# Fitting a helical minibinder to the strands and loops of a DUF5666 protein

A helix keeps most of its backbone hydrogen bonds to itself, so it must recognize a partner largely through side chains. At this site on a DUF5666 domain-containing protein, those side chains faced two kinds of chemistry: nonpolar groups on strands, and loops with exposed polar backbone. The problem was to suit both with one 72-residue minibinder.

Target sequence: MILVSLLFTMCSDRDLRSVRPDRTRDADGIIKLYGNKRQGDWMLKGKVVQVNAAIVVEKLGKGSTVTVTGRETLTPILIHVQFAPTERRAASLQPGDLVTFKGICSGMNGSIRFESCISLGVSKPVERS

Starting binder: LEREVERAGARLQRANRDLHRLYRQLAGLPQGSRAYRRVFRRLRRAAKRYARAYRRYIRLQQELAAREAAQQ

Computed backbone of the complex, before any changes:
Amino acid sequence: MILVSLLFTMCSDRDLRSVRPDRTRDADGIIKLYGNKRQGDWMLKGKVVQVNAAIVVEKLGKGSTVTVTGRETLTPILIHVQFAPTERRAASLQPGDLVTFKGICSGMNGSIRFESCISLGVSKPVERS
Amino acid sequence: LEREVERAGARLQRANRDLHRLYRQLAGLPQGSRAYRRVFRRLRRAAKRYARAYRRYIRLQQELAAREAAQQ
């Protein structure tokens, strides 16, 4: 399995940080698209997506995964954000933080799922209208 | 089961509204203030309620879908 792990690591050597996103949307926009699962999958599944302004709801397990929502959404669909193992800044995320991330959308199964994510910026909730 | 899904959905919507209301309150407060810390604690509790309500709703929805598929 070490050899297989090396191959997957080499395939993920391509840091998504240097990859131009296929799509860029606010978290609210992602959730709106997945109000219709077929539309969401058509637009986002398999794509590299930058997701802006996502509110951290919960840290899962070992802290390499969070669930997030949008700032204004009325549709209670969560986004599941699995950070790449090399993304160490994910460990400092707290509920209520506003995060922008880039990752590969793998579709919706209960939640909208993103994998191999990297953090592009984190802010605290301040001064918004 | 359908009734349970409906009730779980209603609870999830309430938790969603509560979470976003608290987020807006927090965003209007100076970081480090006494008021900020108070609202932040409430936000954390609301986030936990939302996460629990979300997991319950999704579980029940999946159970209903599986039951309906088995009937076809």

All structures and binding effects described here were predicted by computation, and none was measured. Each step altered the current lead, which was initially the starting binder.

## Step 1: Tyr23 to Trp and Tyr54 to Asp

Tyr23 to Trp and Tyr54 to Asp were evaluated together, and the predicted effect on binding was strongly unfavorable. Tyr23 on helix 1 had rested against target Ile55, Arg71 and Pro125. Tyr54 on helix 2 had covered target Pro76, Ile77 and Leu78, hydrogen-bonding to the backbone of Leu78 and Gly110. The variant could not be placed reliably. Added bulk at 23 or a short, charged group at 54 could have been responsible.

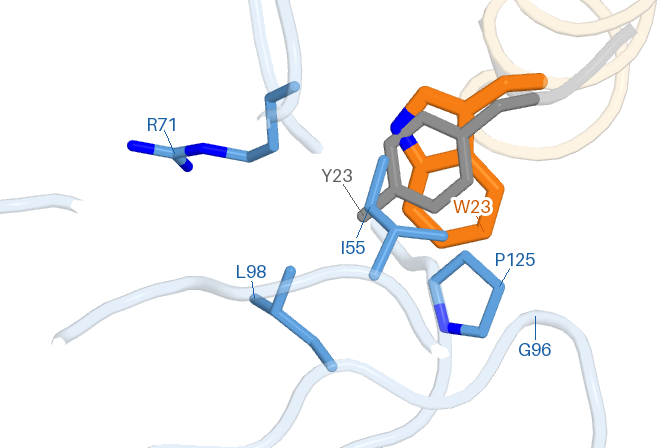
Tyr23 to Trp, overlaid on the earlier pose near target Ile55, Arg71 and Pro125, with the old side chain gray, the new one orange and target residues blue. Each close-up shows one of several predicted models, with close polar atoms joined by dashes; the text follows the consensus of the predictions, so the two can differ.

## Step 2: His20 to Phe, Leu26 to Asn and Ala27 to Pro

Upon changing His20 to Phe, Leu26 to Asn and Ala27 to Pro, the complex was predicted to form far less readily. His20 had hydrogen-bonded to the target's Gly70 backbone, while Leu26 and Ala27 touched target Pro125. No dependable arrangement emerged. Each change was suspect: Phe cannot make that bond, Asn is polar, and Pro disrupts helices.

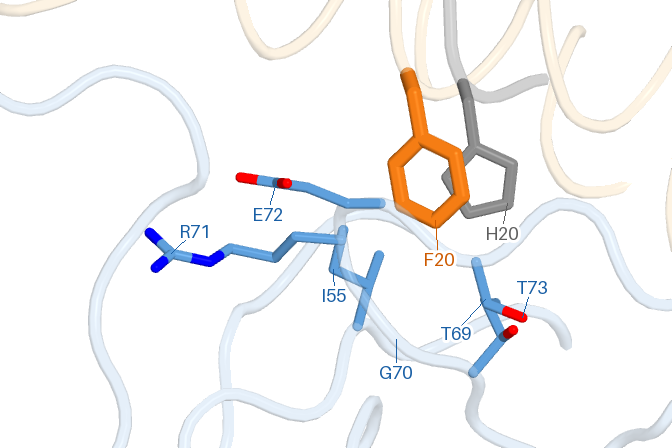
His20 to Phe beside target Gly70, Arg71 and Glu72.

## Step 3: Tyr50 to Trp

Tyr50 to Trp, computed against the current lead, came out strongly negative for binding. Tyr50 on helix 2 had lain against target Val57, Pro76 and Leu78, whereas the Trp variant's position was uncertain. The larger double ring probably did not fit this nonpolar patch.

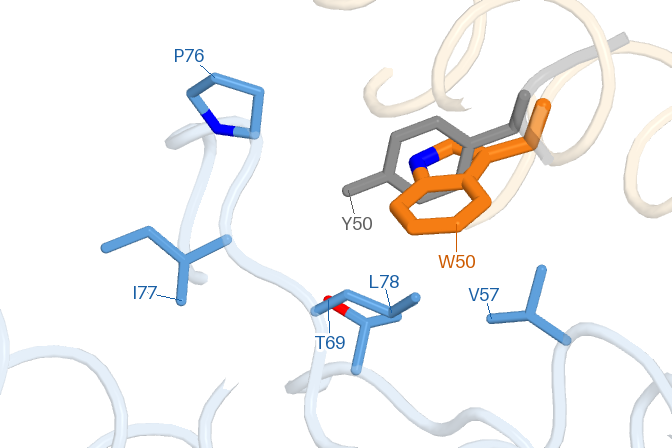
Tyr50 to Trp near target Val57, Pro76 and Leu78.

## Step 4: Leu19 to Val and Ile58 to Gln

As I read the prediction, Leu19 to Val with Ile58 to Gln was a large loss for binding. Leu19 had grazed target Val57 and Thr69, but the shorter Val kept no consistent contact. Gln58 only brushed target Gly110, where Ile had nestled. These modest differences did not fully explain so large a loss.

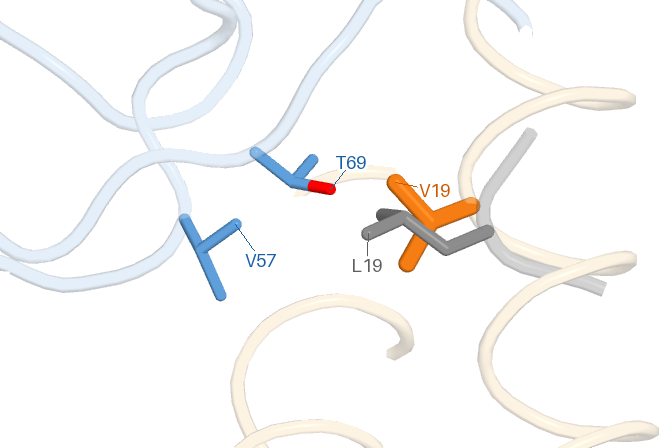
Leu19 to Val near target Val57 and Thr69.

## Step 5: His20 to Ser

With His20 changed to Ser, the binder was predicted to hold the target much less tightly. His had bonded to the target's Gly70 backbone and leaned on Arg71, and without it the model found no convincing complex. Ser can hydrogen-bond too, but perhaps lacked the reach and surface area.

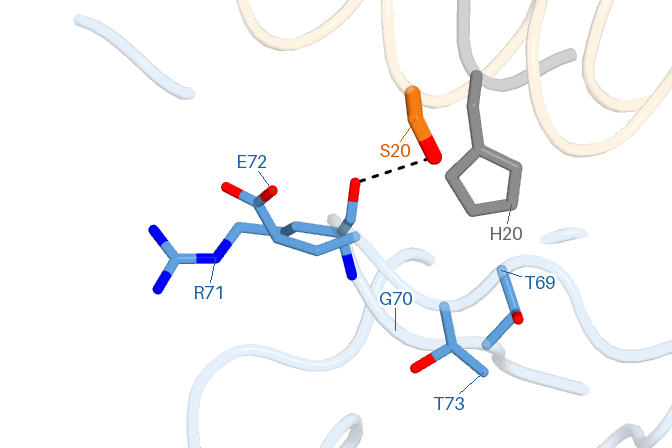
His20 to Ser beside the target loop from Thr69 to Thr73.

## Step 6: Leu26 to Phe and Ala47 to Leu

Leu26 to Phe and Ala47 to Leu were assessed together, and the computed verdict was strongly favorable. Phe26 kept the contact with target Pro125, a natural partner for an aromatic ring. On helix 2, Leu47 retained Ala's contact with target Val57 and also reached Pro95. Both plausibly buried more nonpolar surface, though neither was tested alone. This variant became the current lead.

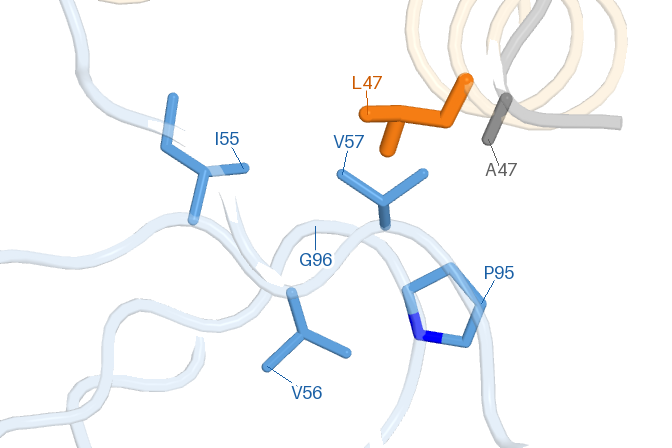
Ala47 to Leu near target Ile55, Val57 and Pro95.

## Step 7: Leu12 to Phe

Once Leu12 became Phe, the modelled complex formed much less readily. Leu12 on helix 1 had sat against target Pro76, and the variant had no well-defined placement. The rigid ring may have been awkward in this particular arrangement of neighbors.

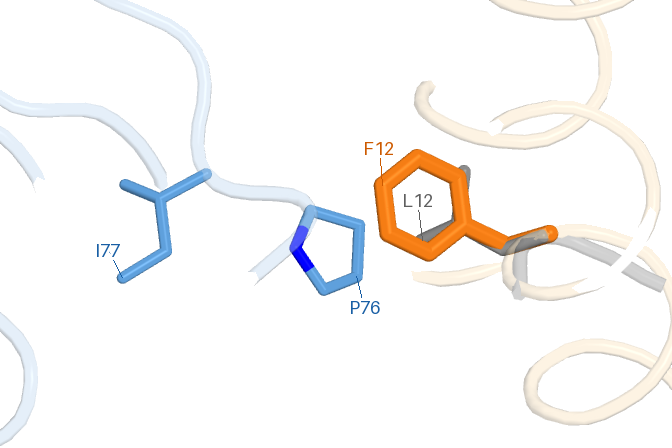
Leu12 to Phe, overlaid on the earlier pose near target Pro76 and Ile77.

## Step 8: Leu12 to Phe and Ala51 to Gly

Leu12 to Phe plus Ala51 to Gly, compared with the current lead, was computed to be sharply negative for binding. Leu12 had touched target Pro76, and Ala51 had touched target Glu58. Again the complex was unresolved. Since Phe12 alone had done likewise, this revealed little about Gly51.

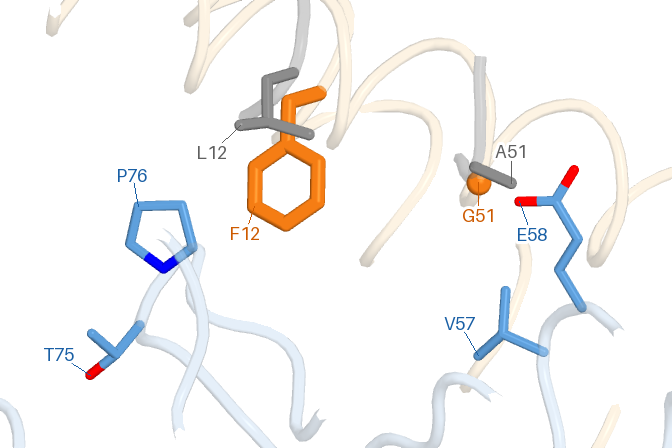
Leu12 to Phe and Ala51 to Gly, with target Val57, Glu58, Thr75 and Pro76.

## Step 9: Tyr54 to His

To my eye, Tyr54 to His was a large predicted loss for binding. His retained the contact and backbone hydrogen bond with target Leu78, but gave up Tyr's contact with Ile77 and its bond to Gly110. The smaller ring apparently could not span both sites, which seemed costly in this background.

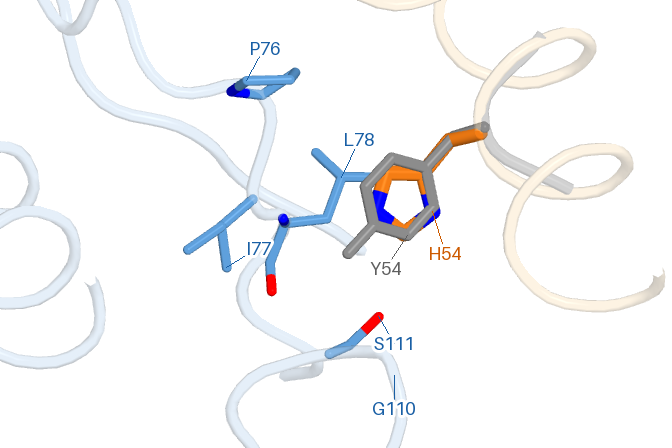
Tyr54 to His near target Ile77, Leu78 and Gly110.

## Step 10: Leu47 to Tyr

With Leu47 changed to Tyr, the binder was expected to bind much more weakly. Leu had fitted against target Val57 and Pro95, while the Tyr variant lacked a trustworthy binding geometry. A long, rigid ring may have been too much for that space.

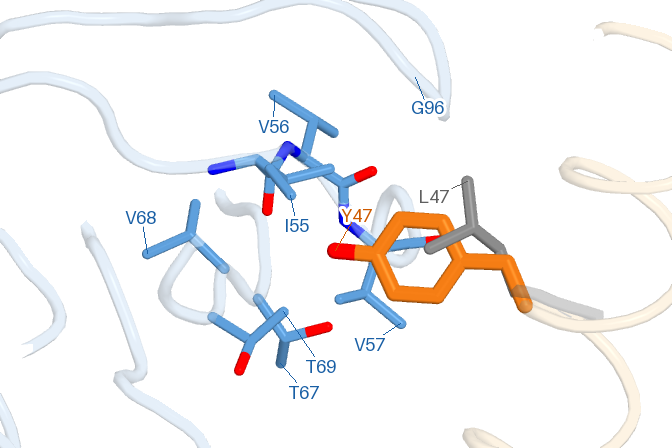
Leu47 to Tyr, overlaid on the earlier pose near target Ile55, Val57 and Thr69.

## Step 11: Leu19 to Lys

Leu19 to Lys was evaluated, and the predicted effect on binding was favorable. Leu had skimmed target Thr69, and Lys also lightly reached Gly70 and Thr73. Nearby, binder His20 moved its backbone hydrogen bond from target Gly70 to Glu72 and met Leu74. Binder Leu47 gained target Ile55, while binder Asn16 lost its hold on target Thr73 and Pro76. The benefit may have come from this resettling, since Lys itself touched little. The current lead now carried Lys19.

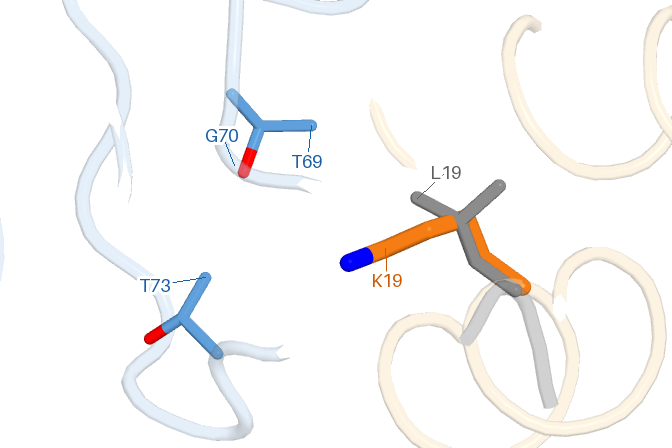
Leu19 to Lys near target Thr69, Gly70 and Thr73.

## Step 12: Leu47 to Phe

Upon changing Leu47 to Phe, the complex was predicted to form far less readily. Leu had been seated against target Ile55 and Val57, but the variant could not be positioned with confidence. Phe lacks Tyr's hydroxyl, so the ring itself was the likely problem in both cases.

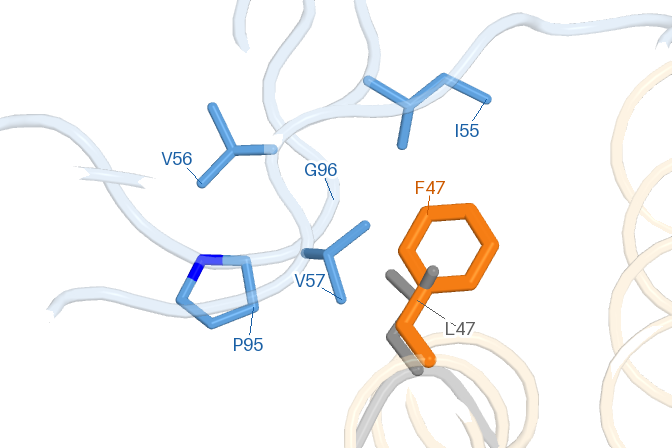
Leu47 to Phe, overlaid on the earlier pose near target Ile55, Val57 and Pro95.

## Step 13: Tyr50 to Leu, Ala51 to Gly and Tyr54 to His

Tyr50 to Leu, Ala51 to Gly and Tyr54 to His, computed together against the current lead, were positive for binding. Position 50 exchanged target Pro76 for Val57 and kept Leu78. Gly51 only skimmed target Val57 and Glu58, and His54 touched just Leu78, without Tyr's hydrogen bonds. On helix 1, Asn16 regained target Pro76, and Lys19 settled against target Thr69 and bonded to the Gly70 backbone.

Three smaller side chains may have let the helices seat better, although none could be credited individually. His54 had been costly alone, so its surroundings evidently mattered. All three changes entered the current lead.

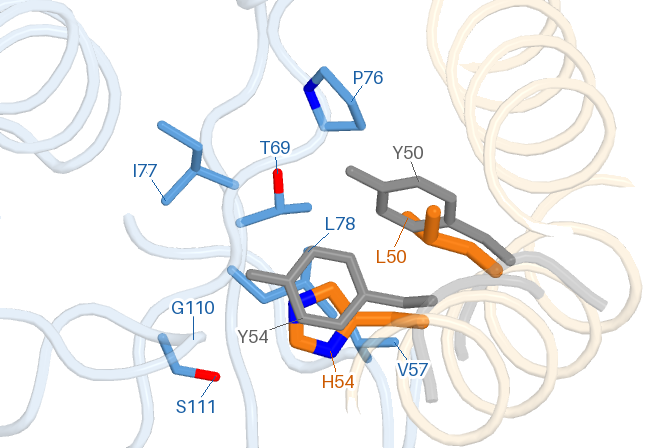
Tyr50 to Leu and Tyr54 to His near target Val57, Pro76, Leu78 and Gly110.

## Step 14: Leu12 to Phe and Lys19 to Met

In my reading, Leu12 to Phe with Lys19 to Met made little difference to predicted binding. Phe12 added target Leu78 to the Pro76 contact, while Met19 lost the bond to target Gly70 and only grazed Thr69. Binder His20 switched its backbone bonding from target Glu72 to Gly70 and Thr73. Gains and losses may have cancelled, and the trimmed helix 2 perhaps now left room for Phe12. The current lead stayed unchanged.

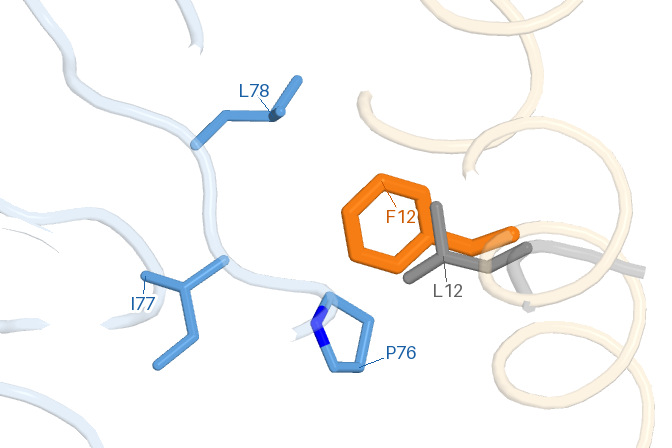
Leu12 to Phe near target Pro76, Ile77 and Leu78.

## Step 15: Ile58 to Gln

With Ile58 changed to Gln, the binder was predicted to bind about as tightly. Gln preserved the contact with target Gly110 and added a backbone hydrogen bond, which may merely have replaced one with water. This cast suspicion on Val19 in step 4, although the background differed. Ile58 was retained.

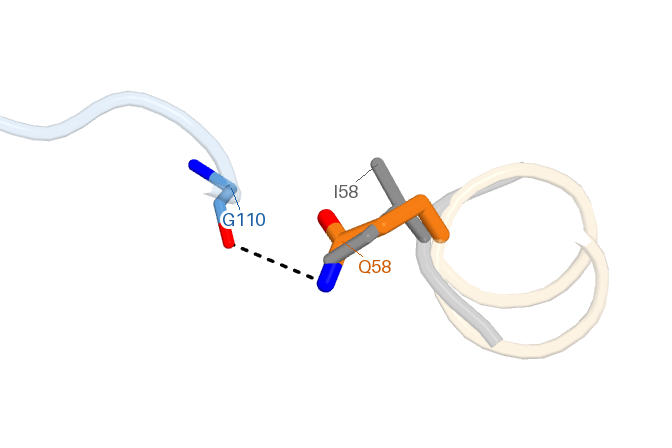
Ile58 to Gln beside target Gly110.

## Step 16: Lys19 to Ile

Lys19 to Ile was assessed, and the computed verdict on binding was strongly unfavorable. The contact with target Thr69 and the bond to Gly70 gave way to a faint touch on Ile55. Binder Asn16 also lost target Leu74 and Pro76. Since Met had been tolerated alongside Phe12, shape seemed a likelier cause than lost charge: Ile, like Val, is short and branches near the backbone.

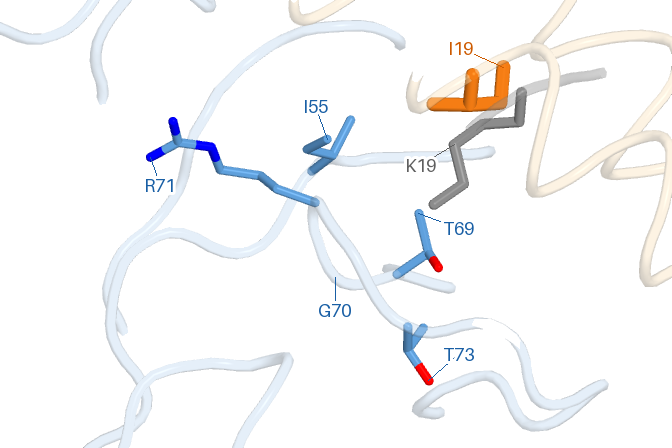
Lys19 to Ile near target Ile55, Thr69 and Gly70.

## Step 17: Lys19 to Arg and Arg37 to Tyr

After changing Lys19 to Arg and Arg37 to Tyr, the modelled complex formed about as readily. Arg19 kept Lys's contacts and added bonds to the target's Arg71 and Thr73 backbone. Tyr37 on helix 2 lay against target Val126, which Arg37 had only brushed. The extra contacts brought no clear predicted benefit, and neither change was kept.

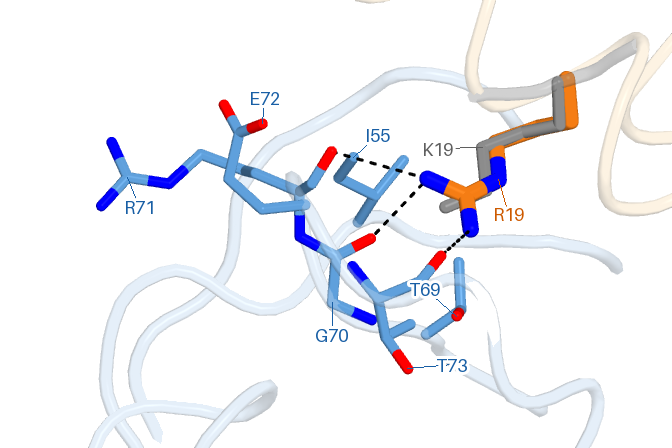
Lys19 to Arg beside target Thr69, Gly70, Arg71 and Thr73.

## Step 18: His20 to Asn, Phe40 to Leu and Leu47 to Phe

His20 to Asn, Phe40 to Leu and Leu47 to Phe, computed against the current lead, were strongly negative for binding. Asn20 bonded to the backbone of target Thr73 instead of Glu72 and lost Leu74. Leu40 on helix 2 kept target Pro125 but surrendered Gly96 and Val126. Phe47 added target Gly96 to Ile55 and Val57. Blame could not be divided, though Phe47 had already been costly alone.

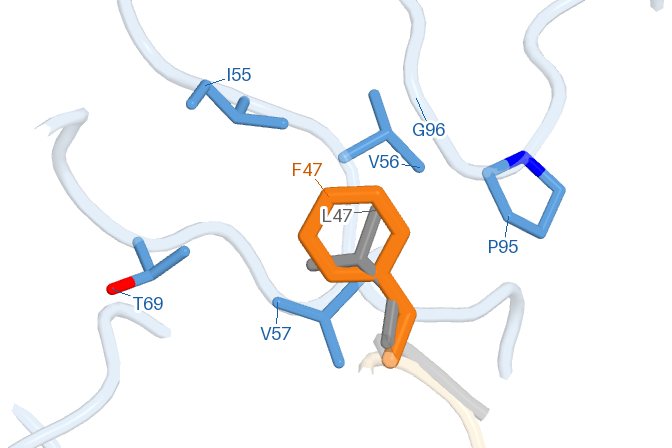
Leu47 to Phe near target Ile55, Val57 and Gly96.

## What this target wants from a binder

The best design came from step 13, with a confidently modelled interface and much better predicted binding than the start. It carried Lys19, Phe26, Leu47, Leu50, Gly51 and His54.

Final binder: LEREVERAGARLQRANRDKHRLYRQFAGLPQGSRAYRRVFRRLRRALKRLGRAHRRYIRLQQELAAREAAQQ

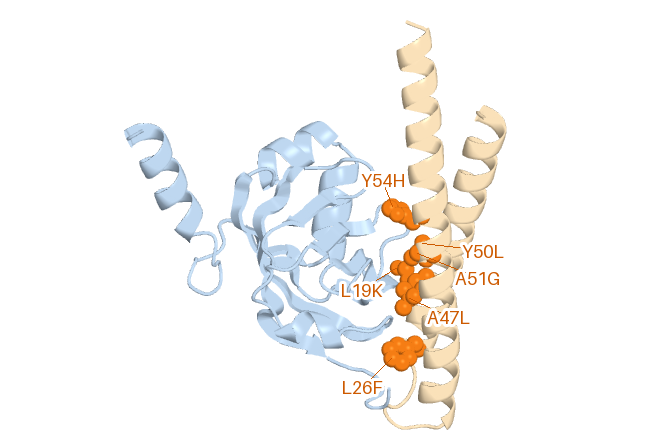
The final complex, with the target pale blue, the binder pale orange and side chains that differ from the start as orange spheres.

Against the target's Ile55, Val57 and Leu78 strand surface, the predictions favored medium-sized aliphatic side chains: Leu at binder positions 47 and 50, the latter together with Gly51 and His54. Aromatics found their place elsewhere, with binder Phe26, Tyr36 and Phe40 around target Pro125, and Tyr23 against target Ile55 and Arg71.

Along the target loop from Gly70 to Leu74, the preferred design offered side chains that could reach backbone groups: Asn16, His20 and a long, flexible residue at 19, where Lys or Arg served. Binder Leu12 and Gln13 covered target Pro76, Arg44 bonded to the target's Pro95 backbone, and Arg55 formed a salt bridge with target Glu58. Several of these positions were never varied, so their preferences remained untested. Position 58 accepted Ile or Gln.

The predictions argued against rings at 47, Trp at 50, Ser at 20, and Ile or probably Val at 19. Phe12 and His54 were costly when introduced alone and acceptable only in later combinations, so each is best judged together with its neighbors.